Designing a nanobody against ribosomal protein uL29

A phenylalanine, the only aromatic residue in the target sequence, marks a helical surface of large ribosomal subunit protein uL29 from Trueperaceae. The binder is a 121-residue nanobody, numbered sequentially rather than by an antibody scheme. All structures and binding effects here are computed predictions, not laboratory measurements.

Target sequence: MKPNEARNLNAEEIKEAVDERREELMDLRFQAAVGQASNPRRIRAAKREIARLLTIATEKEQAQ

Starting nanobody: EVQLVESGGGLVQAGGSLRLSCAASGFTFYILEMDWYRQAPGKQRVVVASIITEDSIKYSNSVKGRFTISRDNAKNTVYLQMNSLKPEDTAVYYCAAEIYEPSGGVLSQYWGQGTQVTVSS

A model of the two together, with the target as the first chain:
């Protein structure tokens, strides 16, 4: 998700997007544990997207 | 600085139980996920349990039904209740946390030093 697209989300949409990526990150970790091929690019992408969303949420809170 | 400290390991006979604790301390941070990994001698470190919330928990098949992960957000502590222990559960158990640091705008993974669990037959 591009930064401009994330800034158009309201607080509830940001929370949902974060929660979805948190679940994805957890699933990817367990795929590696059961001998499935790891996906480090997807793991990095999920972490970057979560960080972006939380940064935007913080900015919106401070603007209030 | 963020620190994770494990406790509760030890020697136990097969069929017994242990409860591991992992306390996170340090600067102000937002903990997104806490995990337990284990590493048996000569093996790779693997995740055995993870928790995001009380409604979002995952276990490896080798421990499902025997281990229970829980989290006390007020204390920044995660627990692993290990029941019906088997010799195959013998490993160093590591706590890990995925933490958002607002100052850098990044997620970072932190690890404890590990606690030994030995299950004798």
């Amino acid at each position: 998700m591009k930064p401009n697209e994330a800034r158009n989300l309201n607080a509830e949409e940001i929370k949902e997007a974060v929660d979805e990526r948190r679940e994805e990150l957890m699933d990817l970790r367990f795929q590696a544990a059961v001998g499935q091929a790891s996906n480090p690019r997807r793991i990095r992408a999920a972490k970057r997207e979560i960080a972006r969303l939380l940064t935007i949420a913080t900015e919106k809170e401070q603007a209030q | 600085e963020v620190q994770l400290v494990e406790s509760g390991g030890g020697l136990v006979q097969a069929g017994g139980s242990l409860r591991l604790s992992c306390a996170a301390s340090g600067f102000t941070f937002y903990i997104l996920e806490m995990d337990w990994y284990r590493q048996a001698p000569g093996k790779q470190r693997v995740v055995v349990a993870s928790i995001i919330t009380e409604d979002s928990i995952k276990y490896s098949n080798s421990v499902k039904g025997r281990f229970t992960i829980s989290r006390d957000n007020a204390k920044n502590t995660v627990y692993l209740q290990m029941n019906s222990l088997k010799p195959e559960d013998t490993a160093v158990y590591y706590c890990a946390a995925e933490i958002y640091e607002p100052s850098g705008g990044v997620l970072s993974q932190y690890w404890g030093q590990g606690t030994q669990v030995t299950v004798s037959s």

Initially, the binder's CDR2 loop lies across target R22, E23, M26, D27 and F30, while CDR3 covers target K47, I50, A51, L54 and T55. Residues belong to the binder unless assigned to the target. Each mutant is built from, and compared with, the best design so far, called the incumbent.

True or false: I31Y/L32G/I52L changes binding very little? False; predicted binding deteriorates. In CDR1, Y31 takes over L32's backbone hydrogen bond to target R22 and its contact with target L54. In CDR2, L52 shifts toward target D19, leaving target E23 and M26, so isoleucine's shape may fit better.

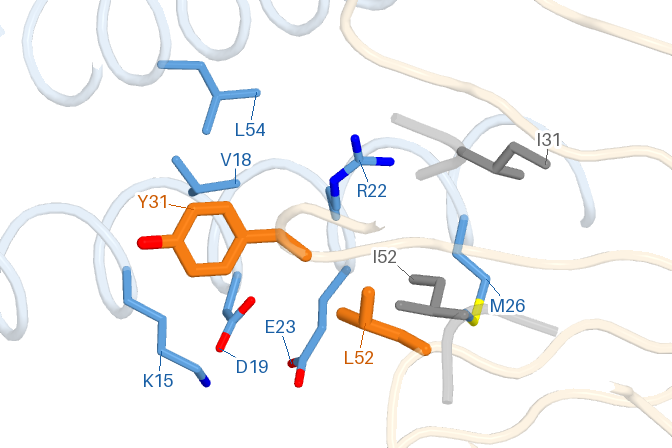
I52L and I31Y, with old side chains gray, new ones orange, and target residues including D19, R22 and L54 blue. Dashes in these pictures mark polar contacts in a single prediction; some don't hold up in repeat predictions, and the text doesn't count them.

Is binding impaired by S108T/Q109R? Not at all; it is predicted to improve, and this mutant becomes the incumbent. In CDR3, position 108 makes no lasting contact before or after, while R109 rests against target R29, which glutamine only grazed. Arginines can stack despite their like charges, which may explain the gain.

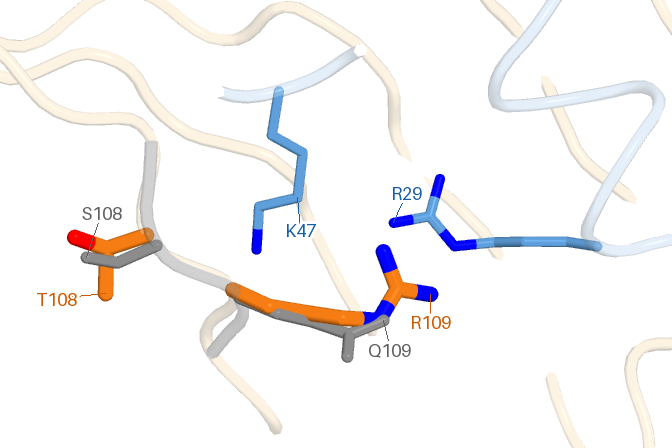
Q109R and S108T, with target R29 and K47.

Does S56M/G105V gain or lose affinity? It loses predicted affinity. M56 in CDR2 trades serine's hydrogen bond to target E23 for contact with target D19, while V105 in CDR3 settles against target A51 and T55. The added packing apparently cannot offset the missing bond and losses elsewhere, including R109's packing against target R29.

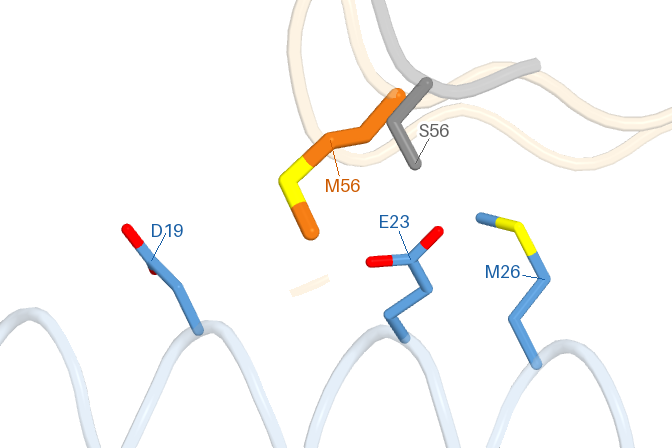
S56M, with target D19, E23 and M26.

How does K58W/G105Q/R109Q look for binding? Very poor; predicted binding deteriorates sharply. The mutations remove a salt bridge from K58 in CDR2 to target D27, along with the arginine beside target R29. No reliable bound arrangement emerges, so the new contacts are unknown.

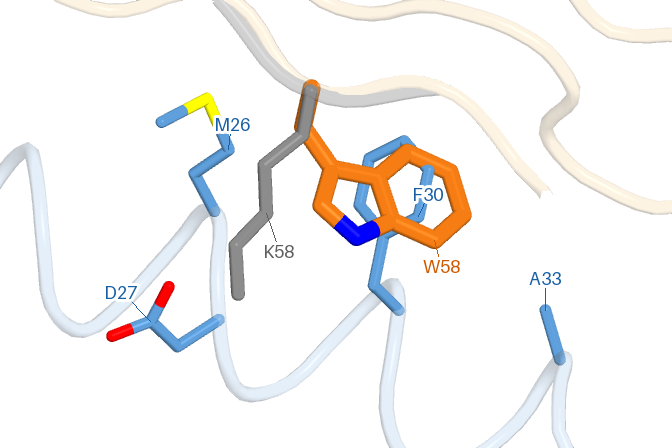
K58W overlaid on the incumbent's pose, with target M26, D27 and F30.

What is the binding outcome of K58R/E98D/L107V? A predicted improvement, giving a new incumbent. R58 keeps lysine's contacts and adds a salt bridge to target E23. In CDR3, D98 retains the bridge to target R29 but releases target K47, while V107 touches target A51 as well as K47 and I50. Shorter side chains may seat this loop better, though no mutation can be credited alone.

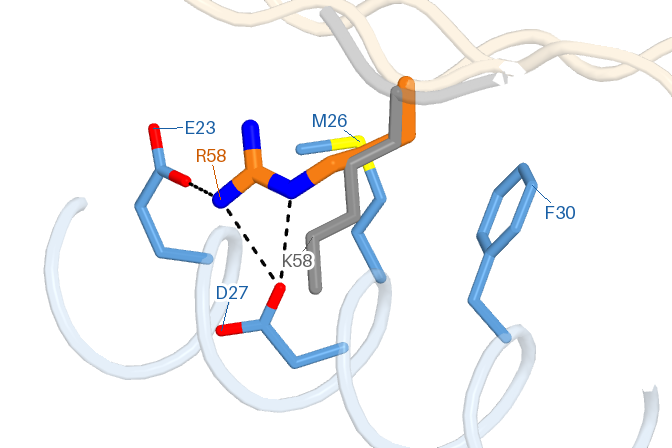
K58R, with target E23, M26, D27 and F30.

Is L32D/I52E/Y100M affinity-enhancing, affinity-reducing or affinity-neutral? Strongly affinity-reducing in the prediction, with no dependable placement of the binder. Methionine removes the hydroxyl of Y100, the CDR3 residue that hydrogen-bonded to target T55. Glutamate also puts a negative charge where I52 touched target E23 and M26, a plausible mismatch.

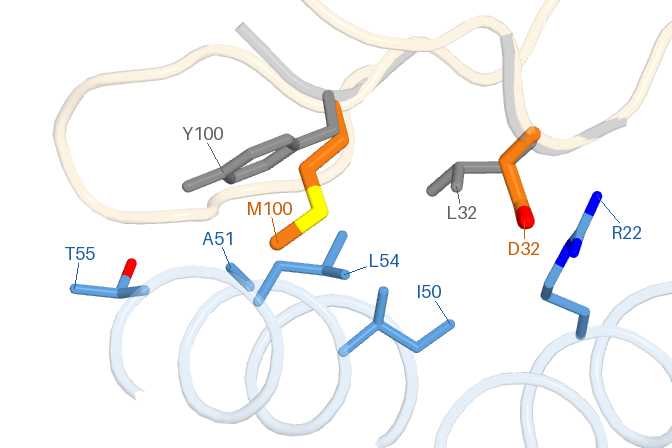
Y100M and L32D overlaid on the incumbent's pose, with target R22, L54 and T55.

True or false: L32S/Y100F leaves binding much as it is? False; predicted binding falls steeply. F100 still lies against target A51 and L54 but cannot form tyrosine's hydrogen bond to target T55. S32 loses the backbone hydrogen bond to target R22. Either loss could be responsible.

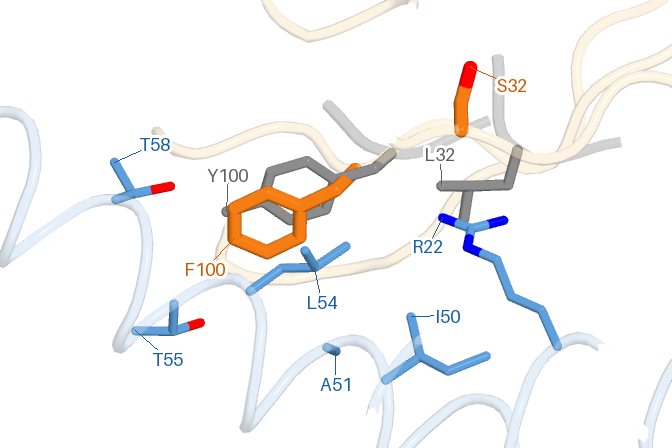
Y100F and L32S, with target R22, A51, L54 and T55.

Is binding impaired by E33G/R58K? No, modelled binding is enhanced, and this mutant becomes the incumbent. G33 in CDR1 gives up a salt bridge to target R29 and contact with target M26. The restored K58 bridges to target D27 but not E23. These losses do not explain the gain, though glycine may let the loop settle, since L32 now reaches target I50.

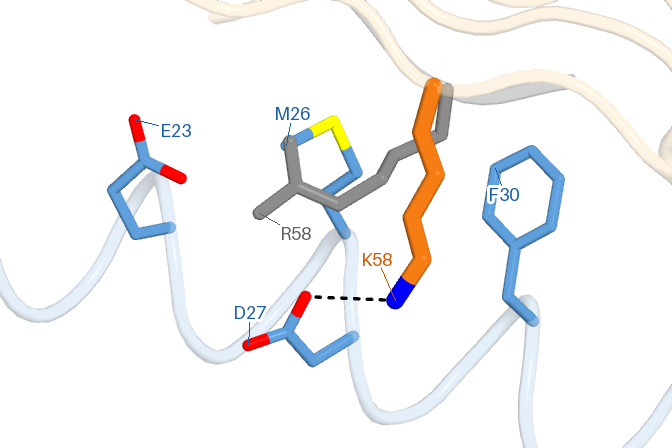
R58K, with target E23, M26, D27 and F30.

Does D98W/V106M gain or lose affinity? It loses affinity in the model. W98 lies against target L25, R29 and K47 but forfeits aspartate's salt bridge, and R109 leaves target R29. New bonds from D35 and S50 to that arginine apparently fail to compensate. Position 106 only brushes target A51 either way.

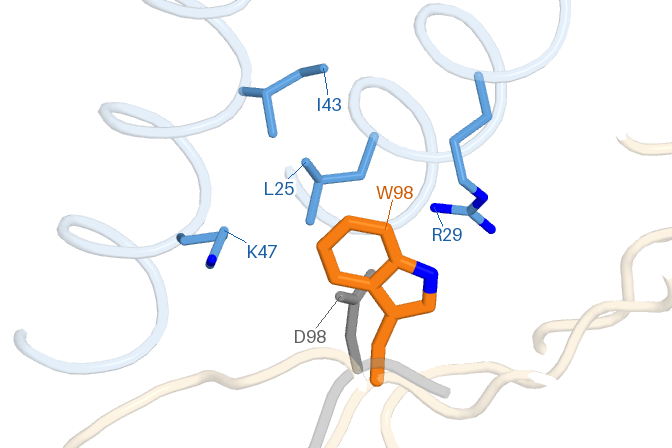
D98W, with target L25, R29 and K47.

How does I52H/D98W look for binding? Very poor; computed binding drops greatly. W98 again replaces a salt bridge with packing, and R109 again disengages. H52 keeps contact with target R22 and M26 but loses target E23. The larger setback than with D98W/V106M suggests that histidine adds its own cost.

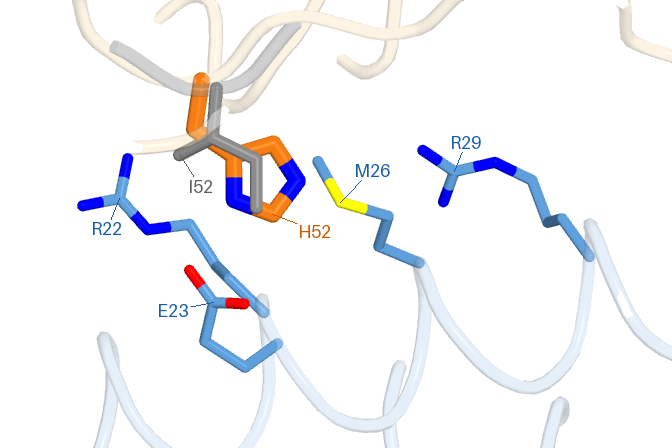
I52H, with target R22, E23 and M26.

What is the binding outcome of D98E/Y100R? A large predicted reduction. E98 preserves the bridge to target R29. R100 hydrogen-bonds to target T58 and the target L54 backbone, but abandons tyrosine's contacts with target A51 and T55. A flexible, charged chain probably suits this patch less well than a hydroxyl-bearing ring.

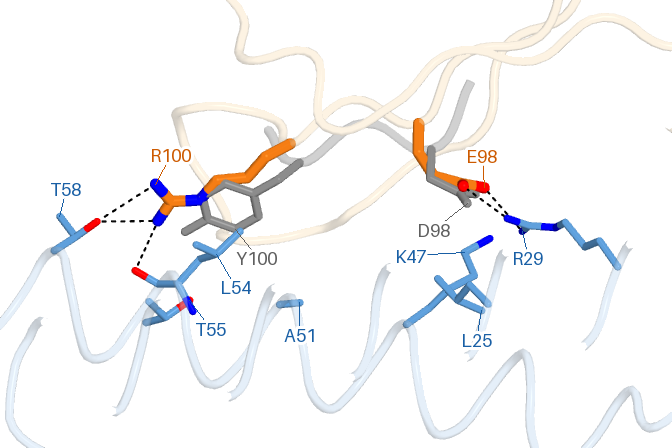
Y100R and D98E, with target R29, L54, T55 and T58.

Is L32M/I52N affinity-enhancing, affinity-reducing or affinity-neutral? It is predicted to be affinity-reducing. M32 keeps leucine's contacts and adds target L54. N52 gains backbone-mediated hydrogen bonds with target R22 but leaves target E23. Stripping water from its polar amide may cost more than those bonds return.

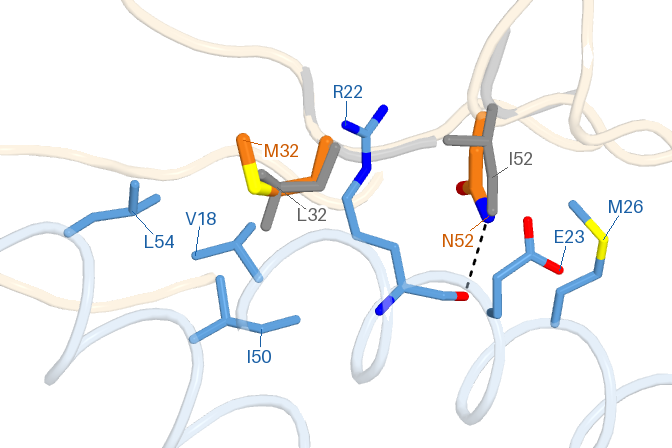
I52N and L32M, with target R22, M26, I50 and L54.

True or false: K58Y/G105I changes binding very little? False; predicted binding deteriorates severely, and no trustworthy complex emerges. Tyrosine cannot reproduce K58's salt bridge to target D27, and isoleucine adds bulk where glycine skimmed target A51 and T55. Lost charge, crowding or both could be at work.

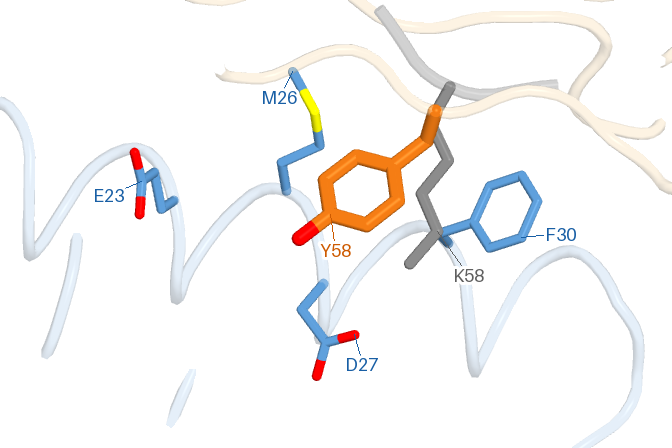
K58Y, with target M26, D27 and F30.

Is binding impaired by D98E/R109Q? Yes, heavily, according to the prediction. Both mutations restore starting residues. E98 still bridges to target R29, while Q109 only grazes it. This fits a useful role for arginine packing, although the small contact change hardly explains so large a drop.

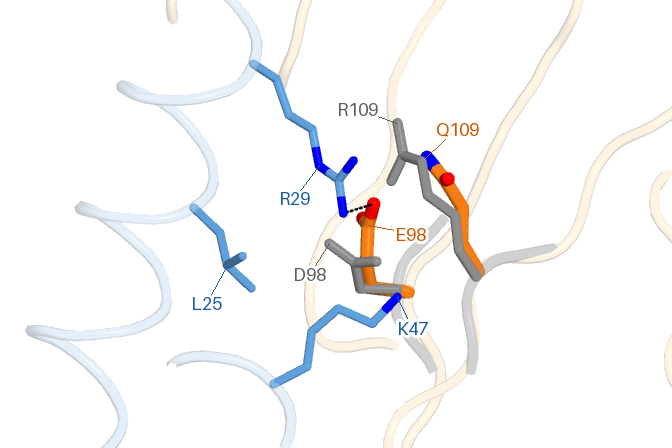
D98E and R109Q, with target L25, R29 and K47.

Does L32W/S56V gain or lose affinity? It is expected to lose affinity. W32 keeps the backbone hydrogen bond to target R22 but loses target I50, perhaps because its ring fits poorly. V56 touches target E23 and M26 but lacks the hydroxyl that bonded to that glutamate.

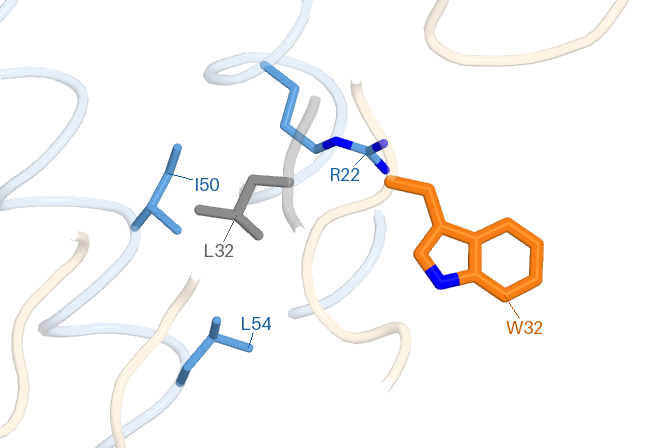
L32W, with target R22, I50 and L54.

How does S56A/V107M look for binding? Very poor; modelled binding declines sharply. A56 loses the hydrogen bond to target E23. M107 stays against target K47 and I50 but leaves target A51, and L32 slips off target I50. The longer methionine may disturb how the loops share this surface.

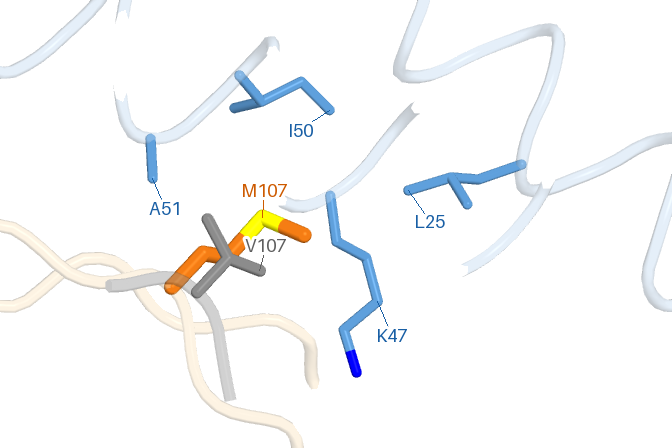
V107M, with target K47, I50 and A51.

The best design overall carries E33G/E98D/L107V/S108T/Q109R. Its predicted binding is far better than the starting nanobody's, and its interface is modelled with moderate confidence.

Final nanobody: EVQLVESGGGLVQAGGSLRLSCAASGFTFYILGMDWYRQAPGKQRVVVASIITEDSIKYSNSVKGRFTISRDNAKNTVYLQMNSLKPEDTAVYYCAADIYEPSGGVVTRYWGQGTQVTVSS

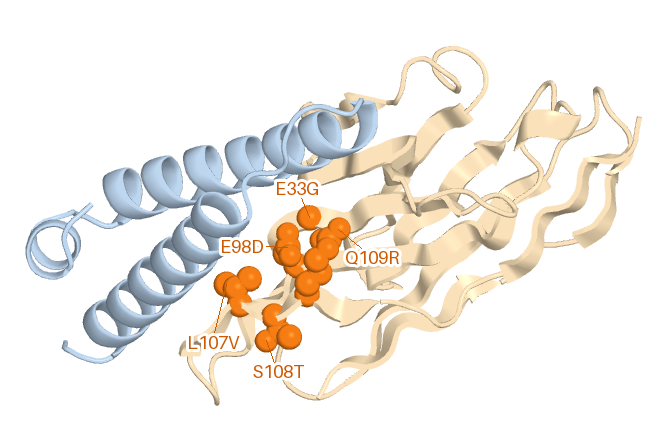
The final complex, with target pale blue, binder pale orange and side chains differing from the start as orange spheres.

Along the target helix bearing F30, the predictions favor a branched hydrophobic I52 against target M26, a small hydroxyl at 56 for target E23, and lysine or arginine at 58 to cross target M26 and F30 and pair with target D27. V47 in the framework and S50 also touch target F30 but remain untested. At target R29, the preferred combination is a short acidic D98 with R109 alongside.

On the other helix, the predictions favor Y100, with its ring against target A51 and L54 and its hydroxyl at target T55, plus a compact V107. L32, next to a small G33, links target I50 and R22. They disfavor aromatics at 58 or 98, polar replacements at 52, larger residues at 105 and losing the hydroxyl at 56 or 100. Because every mutant combines mutations, each of these preferences remains an inference.